Interviewer: The target is a bacterial NifU family protein, or possibly one domain of it, with this sequence: MSNVETTTDLDLELSQKVTKLLDMFRPIFQSEGGDAQLISLKEGIATVSMGGGCEGCGGSLSAMEGGVRRTLLEKVEGLREVVIVS

The starting binder is a nanobody, numbered straight along its chain rather than by an antibody scheme: QVQLQESGGGLVQPGGSLRLSCAASGRISGSYDMSWFRQAPGKEREFVAVAARRGGIRFYADSVQGRFTVSRDDAKNTVYLQMNSLKPEDTAVYYCAILLRTGKKPAYKYWGQGTQVTVSS

Predicted complex (target, then binder):
Amino acid sequence: MSNVETTTDLDLELSQKVTKLLDMFRPIFQSEGGDAQLISLKEGIATVSMGGGCEGCGGSLSAMEGGVRRTLLEKVEGLREVVIVS
Amino acid sequence: QVQLQESGGGLVQPGGSLRLSCAASGRISGSYDMSWFRQAPGKEREFVAVAARRGGIRFYADSVQGRFTVSRDDAKNTVYLQMNSLKPEDTAVYYCAILLRTGKKPAYKYWGQGTQVTVSS
Repeated sequence: MSNVETTTDLDLELSQKVTKLLDMFRPIFQSEGGDAQLISLKEGIATVSMGGGCEGCGGSLSAMEGGVRRTLLEKVEGLREVVIVS
Repeated sequence: QVQLQESGGGLVQPGGSLRLSCAASGRISGSYDMSWFRQAPGKEREFVAVAARRGGIRFYADSVQGRFTVSRDDAKNTVYLQMNSLKPEDTAVYYCAILLRTGKKPAYKYWGQGTQVTVSS
């Protein structure tokens, strides 16, 4: 369970929606050795980790990053940007 | 055991279209996600698209976004990949994969044998 850093009531609402969507994708990421986790959401900018414990594993997880970003921006109204970190 | 069979590959000119199918058979129960990967000679396997079971979620690698569409027919345990605006860079063996869960934490991933797609003048 992660502590998501937020600064407004809107950011809190957005973080809840983002987390729910990431939970839907979690088994797919785990099957490729990773996980997806919301690190912070400030001013409508979500920072998401997709790394696991496997340095150098990356081809499939890296290829999924764009899809995750696009899906979150499409499905979460009010979200301004998604930043993927490892 | 689950068996996967891809079909629909072939030779096509740049700008053309192909539709891949992958039918799953065997003991299929529970929740599963269906996906496509590809591997070009001398390169690592790369993710192409996934049709997740939950939420109707579909997402794609950046390299195919807007050109490829994944869909599934759960009644037939079949996933499709509609490939439009094909480029020489799309040349690869395409594999389908199924992530099968039986209600337990460990998930099982099954792979098909692959189908060749060649995009060339």

Where do the two meet?

Designer: On a helical face of the target. The binder's CDR2 covers target Phe25, Ile28, Met64 and Gly67, while CDR3 lies against target Pro27, Ile28 and Ser31. The framework takes part too, with Phe47 against target Ser60, Ala63 and Met64. Around this largely nonpolar patch, binder Arg45 and Lys109 form salt bridges with target Glu32, and binder Asp62 forms one with target Arg70. All structures and binding effects here are computed, and none has been checked by experiment.

Interviewer: What does A52M do in the binder's CDR2?

Designer: It is predicted to boost binding. Ala52 has no steady contact with the target, whereas methionine reaches target Met24 and Phe25. Binder Ala61 also comes to rest against target Ala63. The long, flexible side chain probably covers nonpolar surface that alanine leaves open. This mutant becomes the running best.

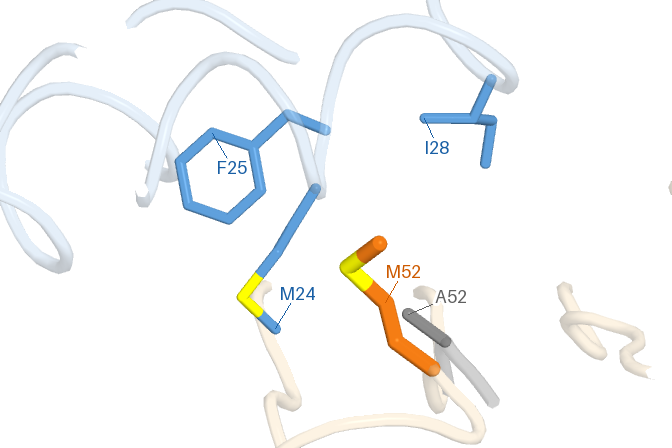
A52M near target Met24, Phe25 and Ile28, with the old side chain gray, the new one orange and the target's residues blue. In every panel, a dashed line is a polar contact in that particular model; the text follows the consensus of the predictions, so the two can differ.

Interviewer: How about R54I+T102Y, in CDR2 and CDR3?

Designer: That mutant scores about level with the running best. Isoleucine lies against target Met24, as Arg54 does, and neither threonine nor tyrosine at binder position 102 engages the target steadily. Elsewhere, gains around target Pro27 and Ile28 come with losses at Ser60, Ala63 and Met64. Neither mutation is kept.

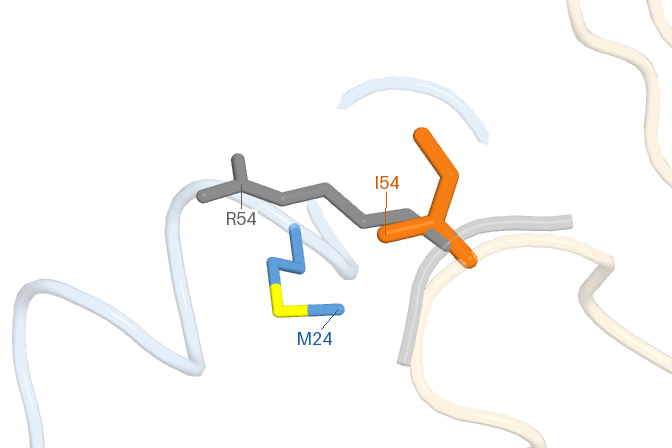
The R54I mutation beside target Met24.

Interviewer: What happens with F59Y, also in CDR2?

Designer: It scores far below the running best. Phe59 sits against target Phe25, Met64 and Gly67. Tyrosine keeps those neighbors, adds target Val68 and hydrogen-bonds to the backbone of Met64, but binder Phe37 and Arg45 lose contacts. The local gains don't explain the drop. One possibility is that burying a hydroxyl in this greasy spot costs more than the hydrogen bond repays.

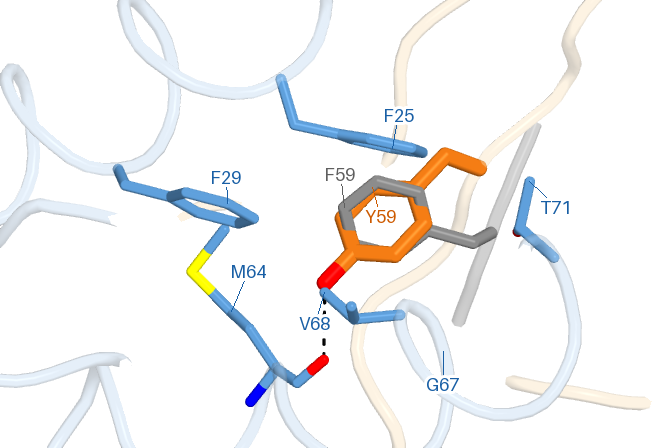
F59Y among target Phe25, Phe29, Met64, Gly67, Val68 and Thr71.

Interviewer: And F59D at the same position?

Designer: Aspartate is predicted to be severely damaging. The model cannot place this mutant reliably, so there are no new contacts to read. A short, charged side chain would presumably give up the ring's cover of target Phe25 and Met64, and shed water with no opposite charge to compensate.

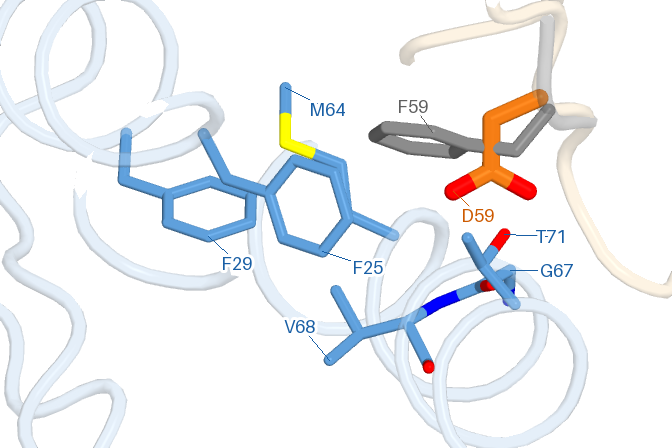
F59D laid onto the earlier design's pose, with target Phe25, Phe29, Met64, Gly67, Val68 and Thr71.

Interviewer: How does M52N compare?

Designer: It underperforms in silico by a wide margin. Where Met52 rests on target Met24 and Phe25, asparagine only grazes Met24. Binder Asp62 gains hydrogen bonds to the target's backbone, while Phe37 and Arg45 lose contacts. Together with the alanine comparison, this suggests that position 52 needs both reach and nonpolar character. Methionine stays.

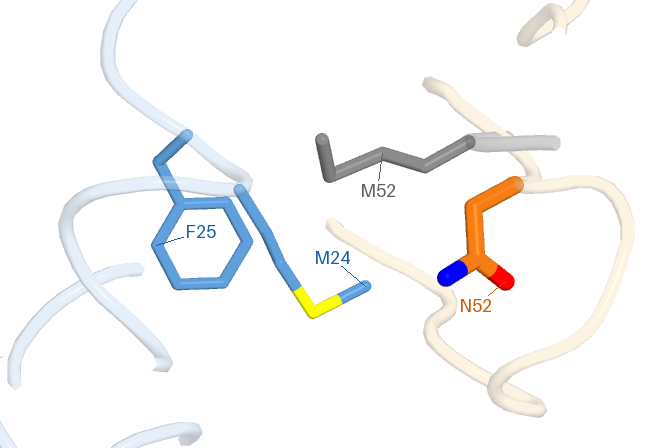
M52N next to target Met24 and Phe25.

Interviewer: What about I57V in CDR2?

Designer: That mutant is less likely to bind, by the model. In the running best, Ile57 meets both target Met24 and Phe25, and valine retains only Phe25. Other contacts shift as well, but the simplest reading is that being one carbon shorter leaves part of the patch uncovered. Isoleucine is retained.

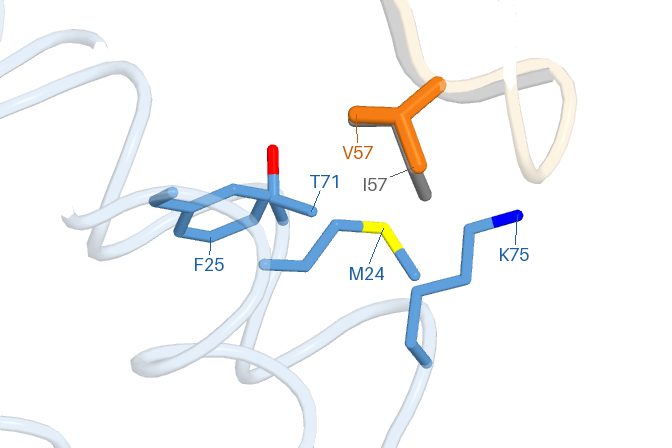
I57V with target Met24, Phe25, Thr71 and Lys75.

Interviewer: What comes of F59R+R101G?

Designer: The pair is predicted to diminish binding sharply, and no dependable arrangement of the complex emerges. Arginine would bring a charge to the nonpolar site that Phe59 occupies, while glycine would remove the CDR3 side chain lying against target Pro27. Either could hurt, and this mutant cannot separate them.

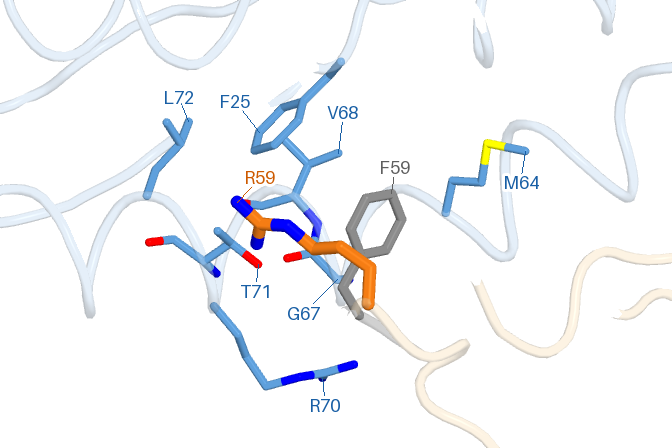
F59R laid onto the earlier design's pose, near target Phe25, Met64, Gly67, Val68, Arg70, Thr71 and Leu72.

Interviewer: And F59L?

Designer: Leucine is predicted to be tolerated, scoring much like the running best. It keeps target Phe25 and Gly67 but lets go of Met64, and binder Met52 picks up target Ile28 amid other small shifts. So an aromatic ring seems dispensable here, provided the replacement is nonpolar. The running best still carries A52M alone.

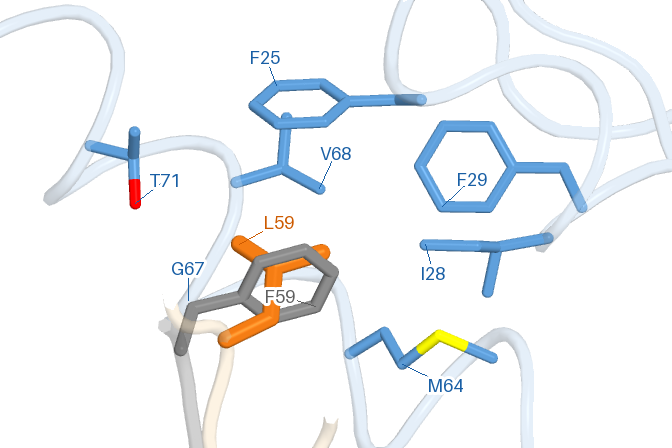
F59L surrounded by target Phe25, Ile28, Phe29, Met64, Gly67, Val68 and Thr71.

Interviewer: How does S31I+F59M fare, with its first mutation in the binder's CDR1?

Designer: It outperforms the running best in silico. Neither serine nor isoleucine at binder position 31 has a steady target contact. Met59 keeps target Phe25 and Gly67 and trades Met64 for Val68, although some contacts elsewhere lapse, including that of binder Met52 with target Met24. A flexible nonpolar chain may fit well beside Gly67, where the helix has no side chain, but an indirect effect of Ile31 remains possible. Both mutations join A52M in the new running best.

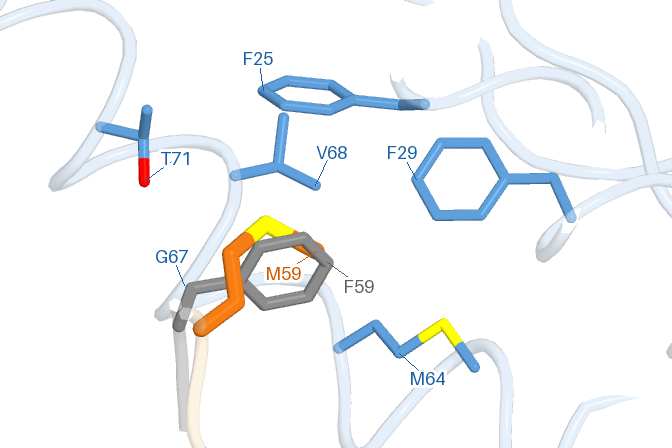
F59M with target Phe25, Phe29, Met64, Gly67, Val68 and Thr71.

Interviewer: What is the prediction for R58T+M59F in CDR2?

Designer: It scores below the new running best. Binder position 58 only brushes target Thr71, whether arginine or threonine. Restoring Phe59 swaps target Val68 back for Met64, and binder Ile57 loses a contact it now makes with Thr71. That fits a preference for methionine at 59, though R58T could also be responsible.

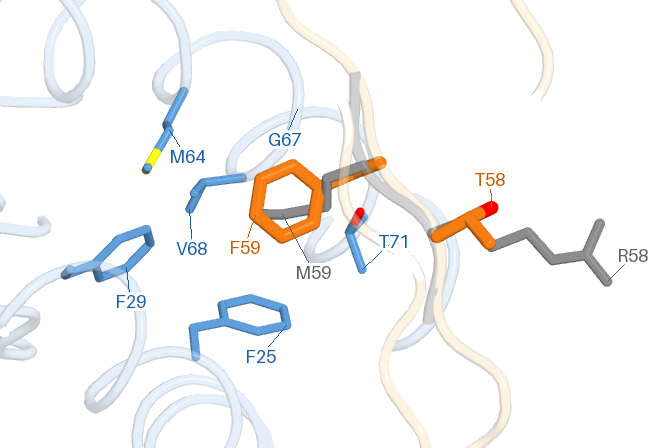
M59F and R58T, shown with target Phe25, Phe29, Met64, Gly67, Val68 and Thr71.

Interviewer: What about R54L+P106Y, spanning CDR2 and CDR3?

Designer: Together they are predicted to diminish binding. In the present running best, Arg54 hydrogen-bonds to the backbone of target Asp23 and lies along Met24. Leucine cannot make that bond and hardly reaches Met24. Tyr106 just skims target Gln30, where proline has no steady contact. The loss at 54 looks the likelier cause, but this pair alone cannot establish it.

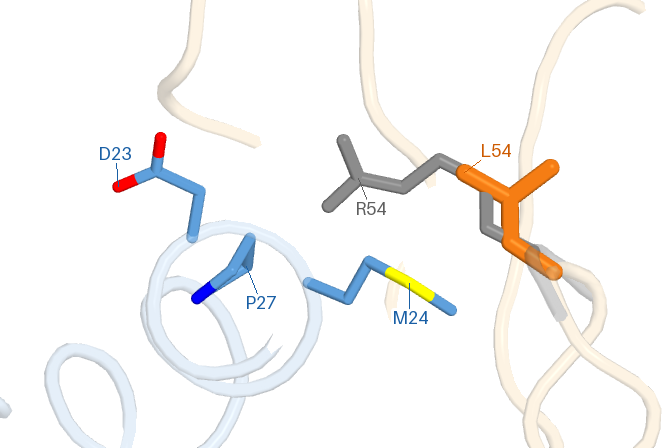
R54L near target Asp23, Met24 and Pro27.

Interviewer: How does S35M+M52L, in CDR1 and CDR2, come out?

Designer: The model finds it about as likely to bind as the running best. Leu52 meets target Met24 and Ile28 as well as Phe25, while Met35 only edges up to target Ile28 and Met64. Binder Met59 gains target Met64, but Arg54 slips off Met24 and Ile57 off Thr71. The gains and losses may cancel. Leucine looks workable at 52 in this company, but neither mutation is carried forward.

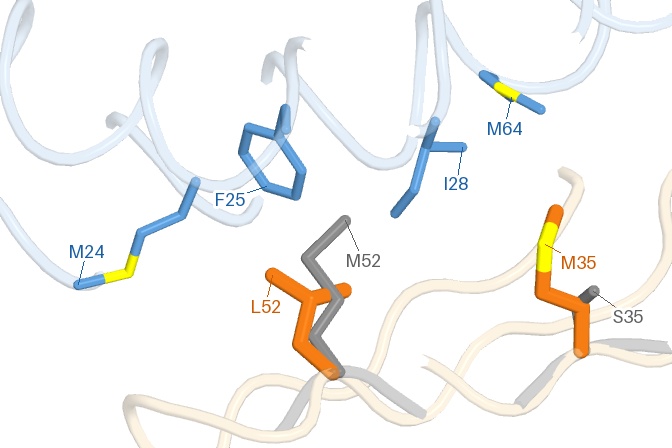
M52L and S35M with target Met24, Phe25, Ile28 and Met64.

Interviewer: And R54L by itself?

Designer: It underperforms in silico, so this mutation is enough to cause a drop. Again the hydrogen bond to target Asp23 disappears and the contact with Met24 fades. Binder Met52 and Ile57 take up Met24, but Met59 loses target Phe25, among other losses. Arginine probably suits this edge by offering a nonpolar stem and a hydrogen-bonding tip. The earlier R54I pair scores level, but there isoleucine keeps Met24, and the arginine it replaces has no such bond to lose.

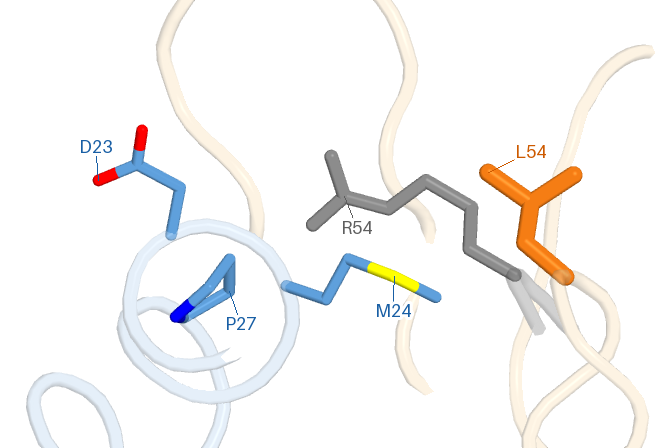
The single mutation R54L beside target Asp23, Met24 and Pro27.

Interviewer: What does I57V+M59Y do?

Designer: That mutant is far less likely to bind, by the model, which finds no trustworthy placement for it. Ile57 and Met59 normally share target Phe25 and extend to Thr71 and Val68 respectively. Valine at 57 and tyrosine at 59 each score below the earlier running best on their own, so both plausibly contribute.

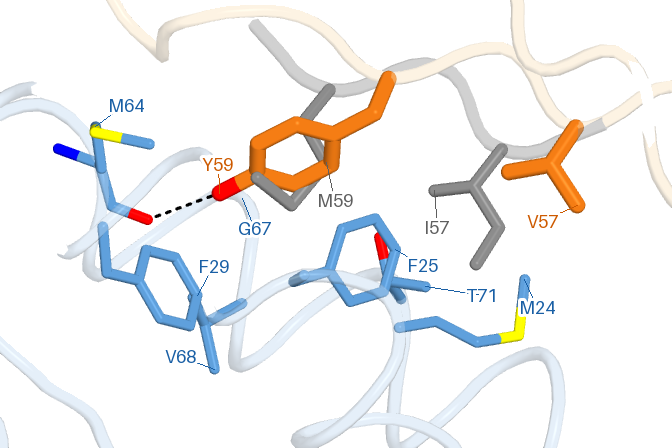
M59Y and I57V with target Met24, Phe25, Phe29, Met64, Gly67, Val68 and Thr71.

Interviewer: How about I57K+R58L?

Designer: It is predicted to be highly damaging, and the binder's position on the target becomes too uncertain to interpret. Lysine would put a positive charge where Ile57 meets target Phe25 and Thr71, not far from target Lys75. Leucine replaces an arginine that scarcely reaches Thr71. I suspect the lysine, though the two effects aren't separated.

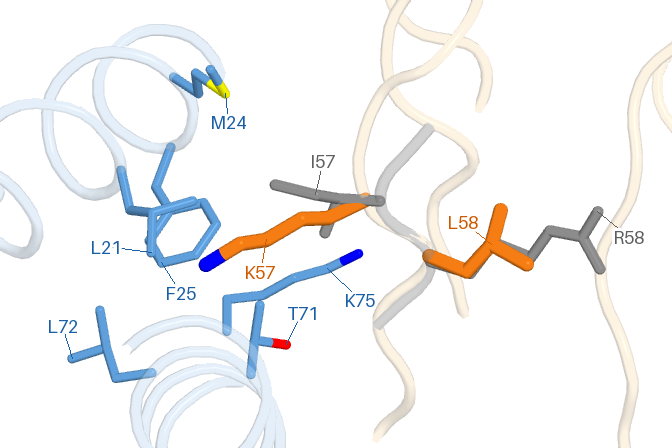
I57K and R58L laid onto the earlier design's pose, with target Leu21, Met24, Phe25, Thr71, Leu72 and Lys75.

Interviewer: And G55Y+R58S, both in CDR2?

Designer: The combination scores below the running best. Tyr55 settles against target Met24, which glycine only grazes, and Ser58 stays as marginal to Thr71 as arginine. Despite a few other gains, binder Phe47 loses its side-chain contacts with target Ser60 and Ala63, and Leu99 leaves target Ser31. Extra bulk or lost glycine flexibility may shift the binder, but R58S could matter too. Neither is kept.

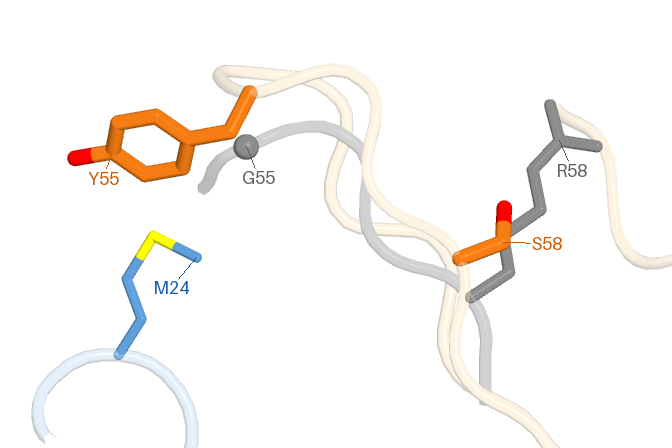
G55Y and R58S near target Met24.

Interviewer: Which design is best overall?

Designer: The one carrying S31I+A52M+F59M. It scores far above the starting nanobody, with moderate confidence in its predicted interface. Its sequence is: QVQLQESGGGLVQPGGSLRLSCAASGRISGIYDMSWFRQAPGKEREFVAVAMRRGGIRMYADSVQGRFTVSRDDAKNTVYLQMNSLKPEDTAVYYCAILLRTGKKPAYKYWGQGTQVTVSS

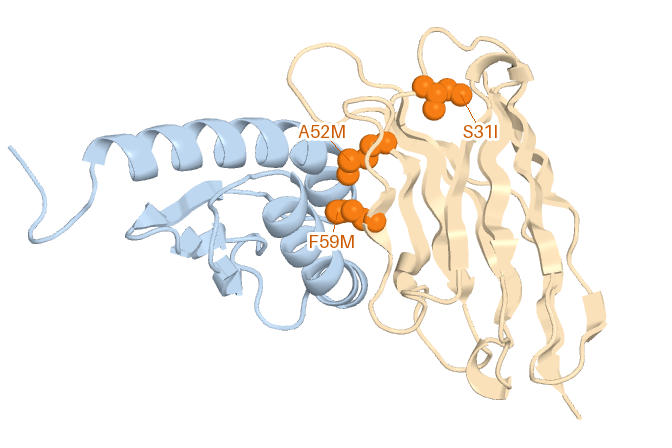
The whole final complex, with the target pale blue, the binder pale orange and the side chains that differ from the start as orange spheres.

Interviewer: So what does this target want from a binder?

Designer: The predictions favor nonpolar side chains around target Phe25, supplied by binder positions 52, 57 and 59. That means methionine or perhaps leucine at 52, isoleucine at 57, and methionine at 59, where phenylalanine and leucine also appear workable. At the edge, they favor Arg54 over leucine, reaching the backbone of target Asp23.

The best design also keeps binder Phe47 against target Ala63 and Met64, Val50 and Leu99 against target Ile28, and salt bridges from Asp62 to target Arg70 and from Lys109 to target Glu32, though no mutant probes those positions. The changes to avoid, by these predictions, are shortening 52 or 57 and bringing polar or charged groups into the nonpolar patch, even just the hydroxyl of a tyrosine at 59.